The binder, an antibody Fv, covered a surface made mostly of loops, bordered by short stretches of helix and strand, on a DUF3718 domain-containing protein from Pseudomonadota. The structures and binding outcomes described here were all computed, not measured.

Target sequence: MVKIIGAALSLVFSIGAQASEFNWGELKRERIELELPLLTIQGSKGLLACAYVDVKTCEKTGEACAIVSGVKTHDDMLQRPVTQVSKAARQLGVETGMSGAQALHILR

Starting binder: VH: EVQLVESGGDLVKPGGSLKLSCAASGFTFSKYFMSWVRQTPDKRLEWVATILSDSGFKYYPDSVKGRFTISRDNAKNTLYLQMSSLKSEDSAMYYCARMRLTDDDGSEYWGQGTLVTVSA VL: DIVMTQSPSSLTVTAGEKVTMSCTSSQSLDDILDGSLFLTWYQQKPGQPPKVLIYWASTRDSGVPDRFTGSGSGTDFTLTISSVQAEDLAVYYCQNNDPMAPTFGGGTKLELK

Structure prediction before any mutation:
């Protein structure tokens, strides 16, 4: 777990309040410590991943993947816009420009 | 043709409130994230708010956080900026902007702006 | 916040001359994983809103003449106009175009004489 912003900051602002209210439920969060963290959040229908994951690979496997960039934590992934979407994820209704949180709503 | 038409700019006193609107047409409004950017009298540009296409997250710089609220109504193709606790440094031309995220998006586009003046 | 610094603050040139203006950022604008460069150049003519010229540091927006060239990476970026024309009278802004915290440079004013 990383806490880049102090707890007092996250308490007083709308951004922090939105992030703290997200229900992870049965979503499976994984983190691998590389030069930048490899971050995934797996739902029952598909995967939200950081840019270590290439959407073209998801195309080949037929998996539903959505990619976000510029993330250091799973909480960051909720707030960043999706920049790449595999065909299977698009068929489920995931679109570029959606927040990671909205994509997870579809993929969970 | 893409159009963004801002309205609601006015002269207000410090501490006052104002709500800006931006009517969008000529594109699928619900596909795009949208921003408000202001230009102060000295011609400096300052970003003031961004809202994602689904309204799921909203982003603000510290200078306006807690005082400004961006919102959108995708059914009405309209973007809003609710401003409160206005200060003289909030005086600016306020632009509504459609933002590009990917190569597949249409070009970034800015409206003509609406003028906000905060003066005693 | 990423501070964007432009130089010079103004330029006066003769039509047909080559113009180069610079933009530096306080932090790298490269996204290492996807190779994106979060640098946008805008042109603002008198009485008009800003208009995108170049996005992702070097990609010309639709309809932008090829005399406009963006280059650079990391923290150092350049806009070049290969042969300035009368309609290029404007202020030019660079921007860190991170969607969650964009910041603008102070602008370079281009005048013709």
């Amino acid at each position: 777990m990383v806490k880049i912003i102090g707890a007092a900051l996250s308490l007083v602002f709308s951004i922090g309040a939105q992030a703290s209210e997200f229900n992870w439920g049965e979503l499976k969060r994984e983190r691998i410590e590389l030069e930048l963290p490899l971050l995934t959040i797996q739902g029952s229908k598909g995967l939200l991943a950081c840019a270590y994951v290439d959407v073209k690979t998801c195309e080949k496997t037929g998996e539903a993947c959505a990619i976000v960039s510029g993330v250091k934590t799973h909480d960051d992934m909720l707030q960043r816009p999706v920049t790449q979407v595999s065909k299977a994820a698009r068929q489920l209704g995931v679109e570029t420009g959606m927040s990671g949180a909205q994509a997870l709503h579809i993929l969970r | 043709e893409v159009q963004l038409v801002e309205s609601g700019g006015d002269l207000v006193k410090p501490g006052g409130s104002l709500k800006l609107s931006c009517a969008a047409s000529g594109f699928t409004f619900s596909k795009y994230f949208m921003s408000w950017v202001r230009q102060t009298p000295d011609k400096r540009l300052e970003w003031v708010a961004t809202i994602l296409s689904d309204s799921g997250f909203k982003y603000y710089p510290d200078s306006v956080k807690g005082r400004f609220t961006i919102s959108r109504d995708n059914a009405k193709n309209t973007l809003y900026l609710q401003m409160s606790s206005l200060k003289s440094e909030d005086s600016a031309m306020y632009y509504c902007a459609r933002m590009r995220l990917t190569d597949d998006d249409g070009s970034e586009y800015w409206g003509q702006g609406t003028l906000v003046t905060v003066s005693a | 916040d990423i501070v964007m610094t432009q130089s010079p603050s103004s330029l006066t040139v003769t039509a047909g001359e080559k113009v180069t203006m610079s933009c530096t950022s306080s932090q790298s604008l490269d996204d290492i994983l996807d190779g994106s460069l979060f640098l946008t150049w805008y042109q603002q003519k008198p009485g008009q809103p800003p208009k995108v010229l170049i996005y992702w540091a070097s990609t010309r927006d639709s309809g932008v003449p090829d005399r406009f060239t963006g280059s650079g990476s990391g923290t150092d970026f350049t806009l070049t106009i290969s042969s300035v024309q009368a309609e290029d009278l404007a202020v030019y802004y660079c921007q860190n175009n991170d969607p969650m915290a964009p910041t603008f440079g102070g602008g370079t004013k281009l005048e013709l004489k």

Binder residues carry H: for the heavy chain or L: for the light chain, and target residues have no prefix. Numbering is sequential along each chain.

At the start, CDR-H2 lay across Leu78 to Pro81 and Gly97 to Gln102, while CDR-H3 reached Pro81, Thr83 and Thr96. CDR-L1 covered Leu36, Ala51, Tyr52 and Ser69, and CDR-L3 met Arg80. Each variant was compared with the parent sequence, the best design up to that point.

## Variant 1: CDR-H2

H:Gly56Leu added a side chain where glycine had made no steady contact with the target. Predicted affinity rose, and this variant became the parent sequence. The leucine rested against Gln102, probably extending the buried surface at the edge of the site.

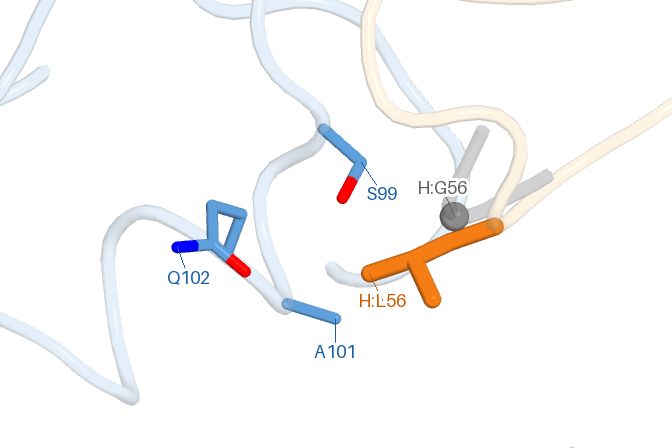
H:Gly56Leu near Ser99, Ala101 and Gln102, with the old side chain gray, the new one orange and target residues blue. The close-ups each come from a single predicted structure, whose polar contacts are dashed; the text goes by what most predictions agree on, which may be fewer bonds.

## Variant 2: CDR-H3

H:Leu101Asp put a charge in place of a leucine that lay against Pro81 and Thr83. The variant scored below the parent sequence and was dropped.

The aspartate hydrogen-bonded to Thr96, and other polar contacts appeared, including a salt bridge from H:Asp103 to Arg90. These apparently did not repay the lost nonpolar contact with Pro81, the cost of partly burying a carboxylate and the loss of the L:Asp34 hydrogen bond to Ser69.

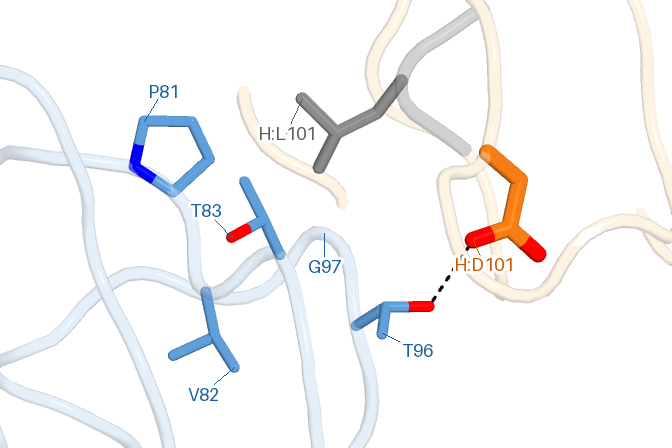
H:Leu101Asp beside Pro81, Thr83 and Thr96.

## Variant 3: CDR-H2 and CDR-L1

H:Phe57Pro, H:Tyr59Phe and L:Leu33Tyr came together. H:Phe57 had covered Leu78, Gln79, Ser99 and Ala101, H:Tyr59 had hydrogen-bonded to the Gln79 backbone, and L:Leu33 had sat against Leu36, Ala51 and Tyr52. Computed binding went down, so the parent sequence stayed.

The binder shifted on the target. Proline reached only Gln79 and Ser99, and H:Phe59 lacked the hydroxyl for the backbone bond, while L:Tyr33 kept the leucine's partners. The H:Leu56 contact and the L:Asp34 bond were also lost. A weakened CDR-H2 is a plausible cause, though no change was isolated.

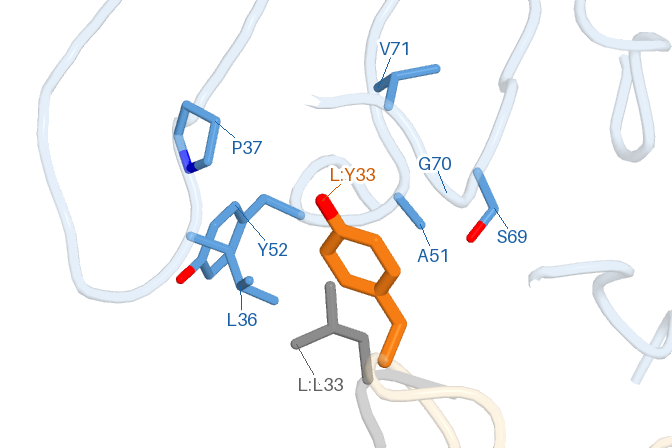
L:Leu33Tyr near Leu36, Ala51 and Tyr52, with the old binder laid onto the new pose.

## Variant 4: CDR-H2

H:Asp54Tyr replaced an aspartate that touched Gln102 and hydrogen-bonded to both the backbone and side chain of Ser99. The predicted effect was strongly negative, and the change was discarded. No reliable binding arrangement emerged. The ring may have been too bulky, or the carboxylate's bonds may have been needed.

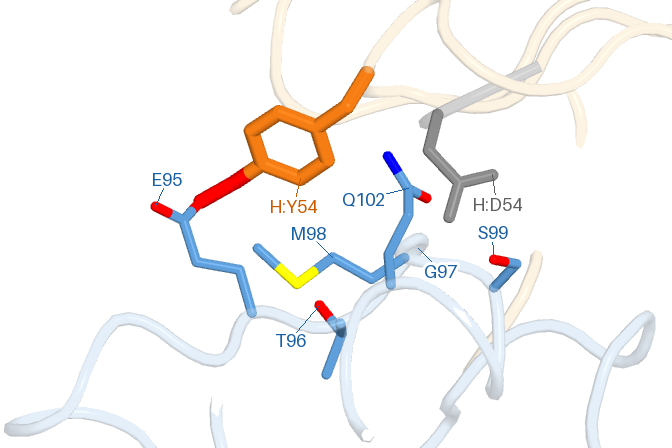
H:Asp54Tyr near Met98, Ser99 and Gln102.

## Variant 5: CDR-H2 and CDR-H3

H:Leu56Val shortened the residue touching Gln102, H:Phe57Asp removed the ring spanning Leu78 to Ala101, and H:Leu101Val trimmed the side chain on Pro81 and Thr83. This variant scored far below the parent sequence and was set aside. It could not be placed dependably on the target. A charge beside nonpolar Leu78 and Ala101 is a reasonable suspect, but the three effects cannot be separated.

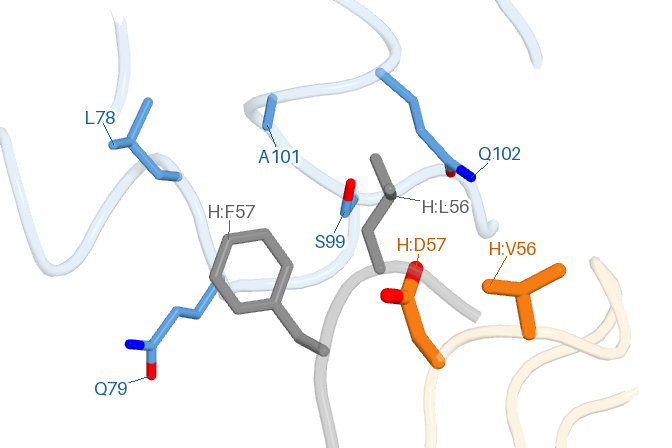
H:Phe57Asp and H:Leu56Val near Leu78, Gln79, Ala101 and Gln102.

## Variant 6: CDR-H2

H:Asp54Ala cut the Ser99-binding aspartate back to a methyl group. Predicted affinity fell sharply, and the parent sequence was kept. Again the complex was too uncertain to interpret. Since a small replacement fared as poorly as a large one, the likely explanation for both was loss of the hydrogen bonds to Ser99.

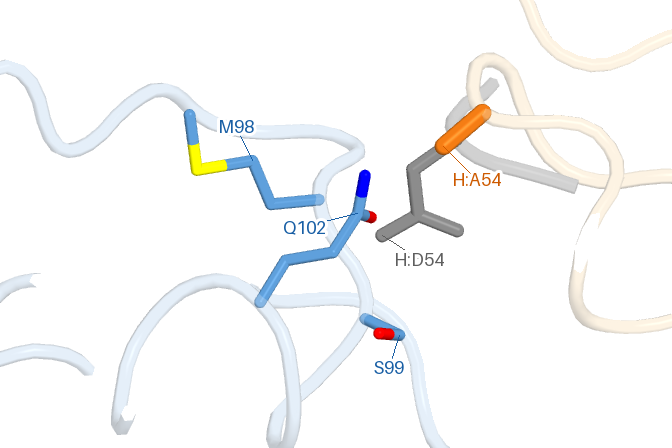
H:Asp54Ala beside Met98, Ser99 and Gln102.

## Variant 7: CDR-H1, CDR-H3 and CDR-L1

Of the residues altered by H:Phe33Val, H:Thr102Ser and L:Asp30Leu, only the threonine had steadily touched the target, at Thr83 and Thr96. The variant was predicted to bind much more tightly and became the parent sequence.

H:Val33 met Gly97, H:Ser102 only grazed the two threonines, and L:Leu30 had no lasting contact. H:Ser53 gained a backbone-to-backbone hydrogen bond with Gly97, and H:Asp104 formed a salt bridge with Arg90, although contacts with Thr83, Ala101 and Gln102 were lost elsewhere. Smaller side chains may have let the heavy chain settle closer around Gly97, but the credit belongs to the set.

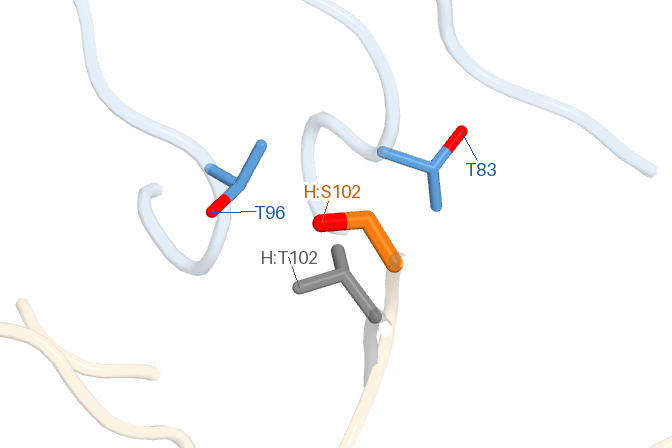
H:Thr102Ser beside Thr83 and Thr96.

## Variant 8: CDR-H2 and CDR-H3

H:Leu52Ile altered a residue lying on Pro81 and Ser99, H:Leu101Arg another on Pro81, and H:Ser102His the serine grazing Thr83 and Thr96. Computed binding dropped steeply, and none was carried forward.

Isoleucine kept its partners and added Met98, while histidine leaned on Thr83. Arginine hydrogen-bonded to Thr96 but brought positive charge close to Arg90, and the H:Asp104 salt bridge disappeared, as did a bond from H:Asp105 to Thr96. Charge repulsion probably contributed.

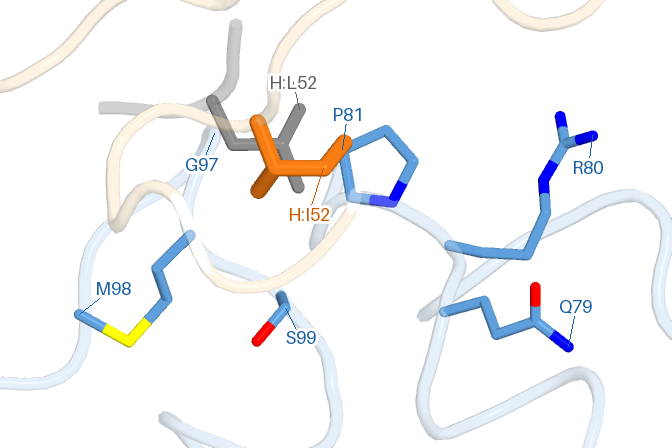
H:Leu52Ile near Pro81, Met98 and Ser99.

## Variant 9: CDR-H3 and CDR-L1

This variant combined H:Arg100Lys, H:Leu101Val, H:Asp105Gln and L:Phe38Tyr. H:Leu101 had touched Pro81 and H:Asp105 had hydrogen-bonded to Thr96, while the other two had no steady contact. The predicted effect was positive, and all four entered the parent sequence.

Glutamine kept the Thr96 bond, valine brushed Val82, Thr83 and Gly97, tyrosine lightly met Ser69, and lysine made no steady contact. H:Ser102 gained a hydrogen bond to the Thr83 backbone, and H:Leu56 and H:Phe57 recovered Gln102 and Ala101. The benefit may have come from better seating of these neighbors. H:Leu101Val had also been in variant 5, so its own effect remained uncertain.

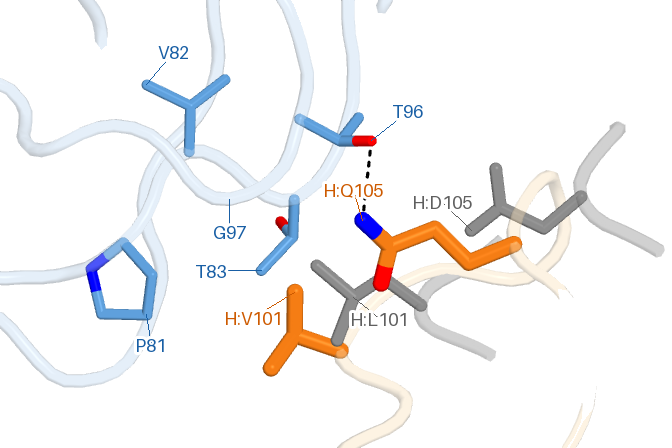
H:Leu101Val and H:Asp105Gln near Val82, Thr83, Thr96 and Gly97.

## Variant 10: heavy-chain loops and CDR-L3

H:Val33Phe, H:Leu56Gly and H:Val101Leu restored starting residues at positions touching Gly97, Gln102 and the Thr83 area, respectively. L:Met100Gln replaced a methionine lying against Arg80. Predicted affinity fell a long way, leaving the parent sequence in place. No trustworthy complex was obtained. The three restored residues had coexisted in the starting design, so the glutamine or the altered surroundings may have mattered.

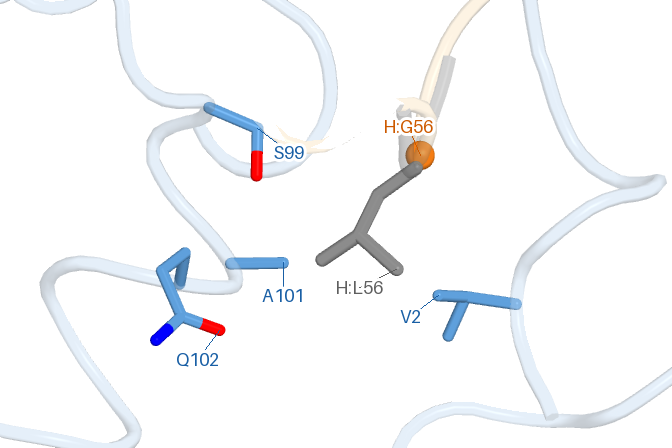
H:Leu56Gly near Ser99, Ala101 and Gln102, with the variant laid onto the earlier design's pose.

## Variant 11: CDR-H2 and CDR-H3

H:Leu56Phe enlarged the residue on Gln102, H:Val101Met the one brushing Val82, Thr83 and Gly97, and H:Ser102Tyr the one bonded to the Thr83 backbone. The variant was predicted to bind far more weakly and was not kept.

Phenylalanine and methionine made only glancing contacts. Tyrosine lay against Thr83 and Thr96 without the backbone bond. The binder moved, and both H:Asp104 and H:Gln105 lost hydrogen bonds to Thr96, suggesting that the added bulk displaced CDR-H3.

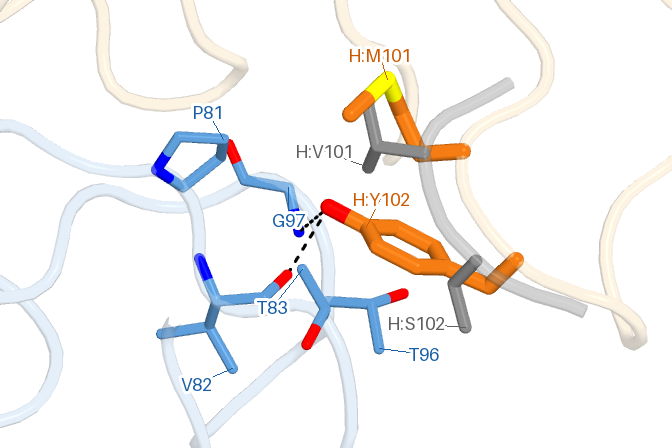
H:Ser102Tyr and H:Val101Met near Pro81, Thr83 and Thr96.

## Variant 12: both chains

H:Phe57Ser removed the ring over Leu78 and Ala101, and H:Gln105Asn shortened a Thr96 partner. L:Leu33Gln made the residue on Leu36, Ala51 and Tyr52 polar, and L:Asp98Glu lengthened the acid paired with Arg80. Computed binding went down markedly, and the parent sequence stood.

In a shifted complex, glutamate kept the salt bridge, serine bonded to Ser99, and glutamine bonded to the backbones of Pro37, Gly70 and Val71. However, asparagine hardly reached Thr96, and H:Ser102 lost its Thr83 bond. The new polar contacts seemingly could not offset these losses and the missing nonpolar surface.

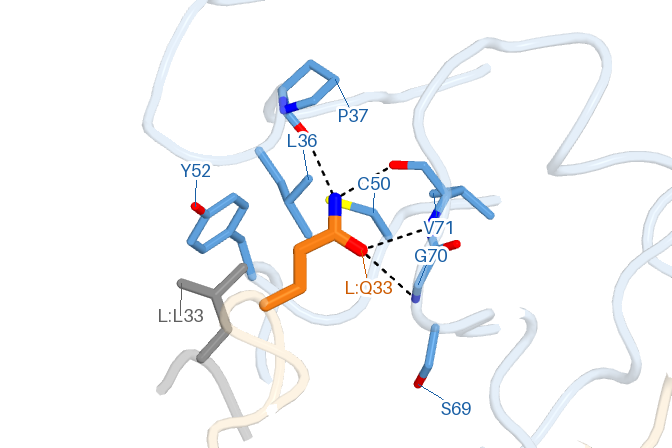
L:Leu33Gln near Leu36, Pro37, Tyr52, Gly70 and Val71.

## Variant 13: CDR-L1

L:Asp31Ser replaced an aspartate that just skimmed Ser69 and Gly70. It scored below the parent sequence and was left out. The serine made no steady contact, and L:Asp34 lost its hydrogen bond to Ser69. L:Asp31 may therefore have helped hold the loop in position.

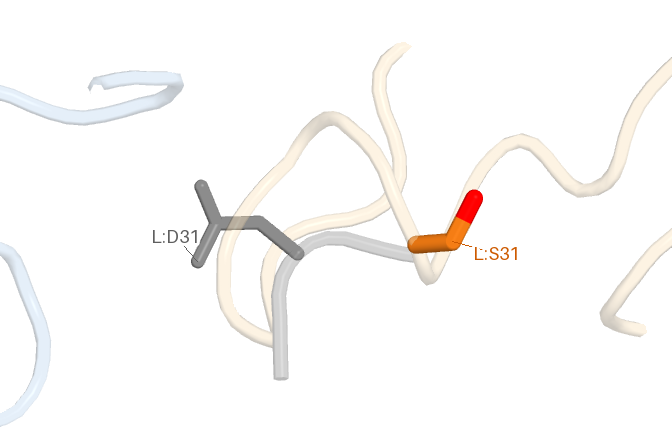
L:Asp31Ser with the old binder laid onto the new pose and no target residue close enough to be drawn.

## Variant 14: CDR-H2, CDR-H3 and CDR-L1

H:Leu52Ile changed the residue on Pro81 and Ser99, and H:Ser53Gly one bonded to the Gly97 and Met98 backbones. H:Ser102Phe replaced the serine bonded to Thr83, and L:Leu33Lys put a charge against Leu36, Ala51 and Tyr52. The predicted effect was heavily negative, and the variant was dropped. Its placement was unresolved, so no contacts could explain the result, although removing two hydroxyls and charging a nonpolar contact could each be costly.

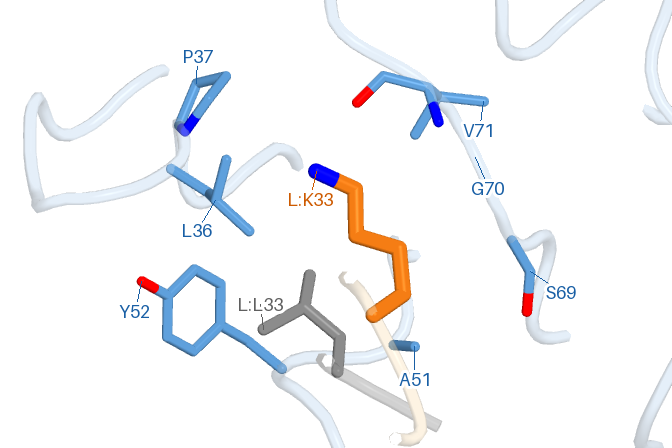
L:Leu33Lys near Leu36, Ala51 and Tyr52, with the variant laid onto the earlier design's pose.

## The best design

Variant 9 was best overall, scoring far above the start with a confidently modelled interface. It carried H:Phe33Val, H:Gly56Leu, H:Arg100Lys, H:Leu101Val, H:Thr102Ser, H:Asp105Gln, L:Asp30Leu and L:Phe38Tyr.

Final binder: VH: EVQLVESGGDLVKPGGSLKLSCAASGFTFSKYVMSWVRQTPDKRLEWVATILSDSLFKYYPDSVKGRFTISRDNAKNTLYLQMSSLKSEDSAMYYCARMKVSDDQGSEYWGQGTLVTVSA VL: DIVMTQSPSSLTVTAGEKVTMSCTSSQSLLDILDGSLYLTWYQQKPGQPPKVLIYWASTRDSGVPDRFTGSGSGTDFTLTISSVQAEDLAVYYCQNNDPMAPTFGGGTKLELK

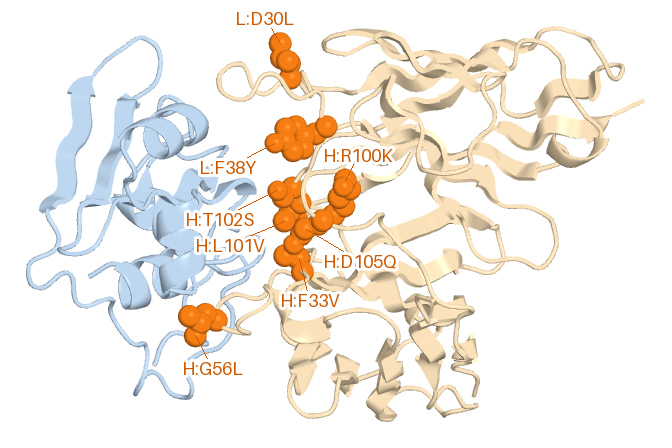
The whole final complex, with the target pale blue, the binder pale orange and side chains that differ from the start as orange spheres.

## What this target wants

The predictions favored a CDR-H2 anchored to the Gly97 to Ser99 loop by H:Ser53 and especially H:Asp54, with H:Leu52, H:Leu56 and H:Phe57 covering Pro81, Gln102 and the Leu78 patch. Single changes supported H:Asp54 and H:Leu56 directly, as well as L:Asp31 near Ser69.

On evidence mostly from combined changes, they favored compact residues at H:33, H:101 and H:102, hydrogen-bond partners for Gln79 at H:59 and Thr96 at H:105, and acids facing Arg90 at H:104 and Arg80 at L:98. The best design also kept nonpolar L:Leu33 against Leu36, Ala51 and Tyr52, and L:Asp34 bonded to Ser69.

The predictions argued against removing the H:54 carboxylate, either charge at H:101, bulky rings at H:102, and trading the nonpolar contacts of H:57 and L:33 for polar ones.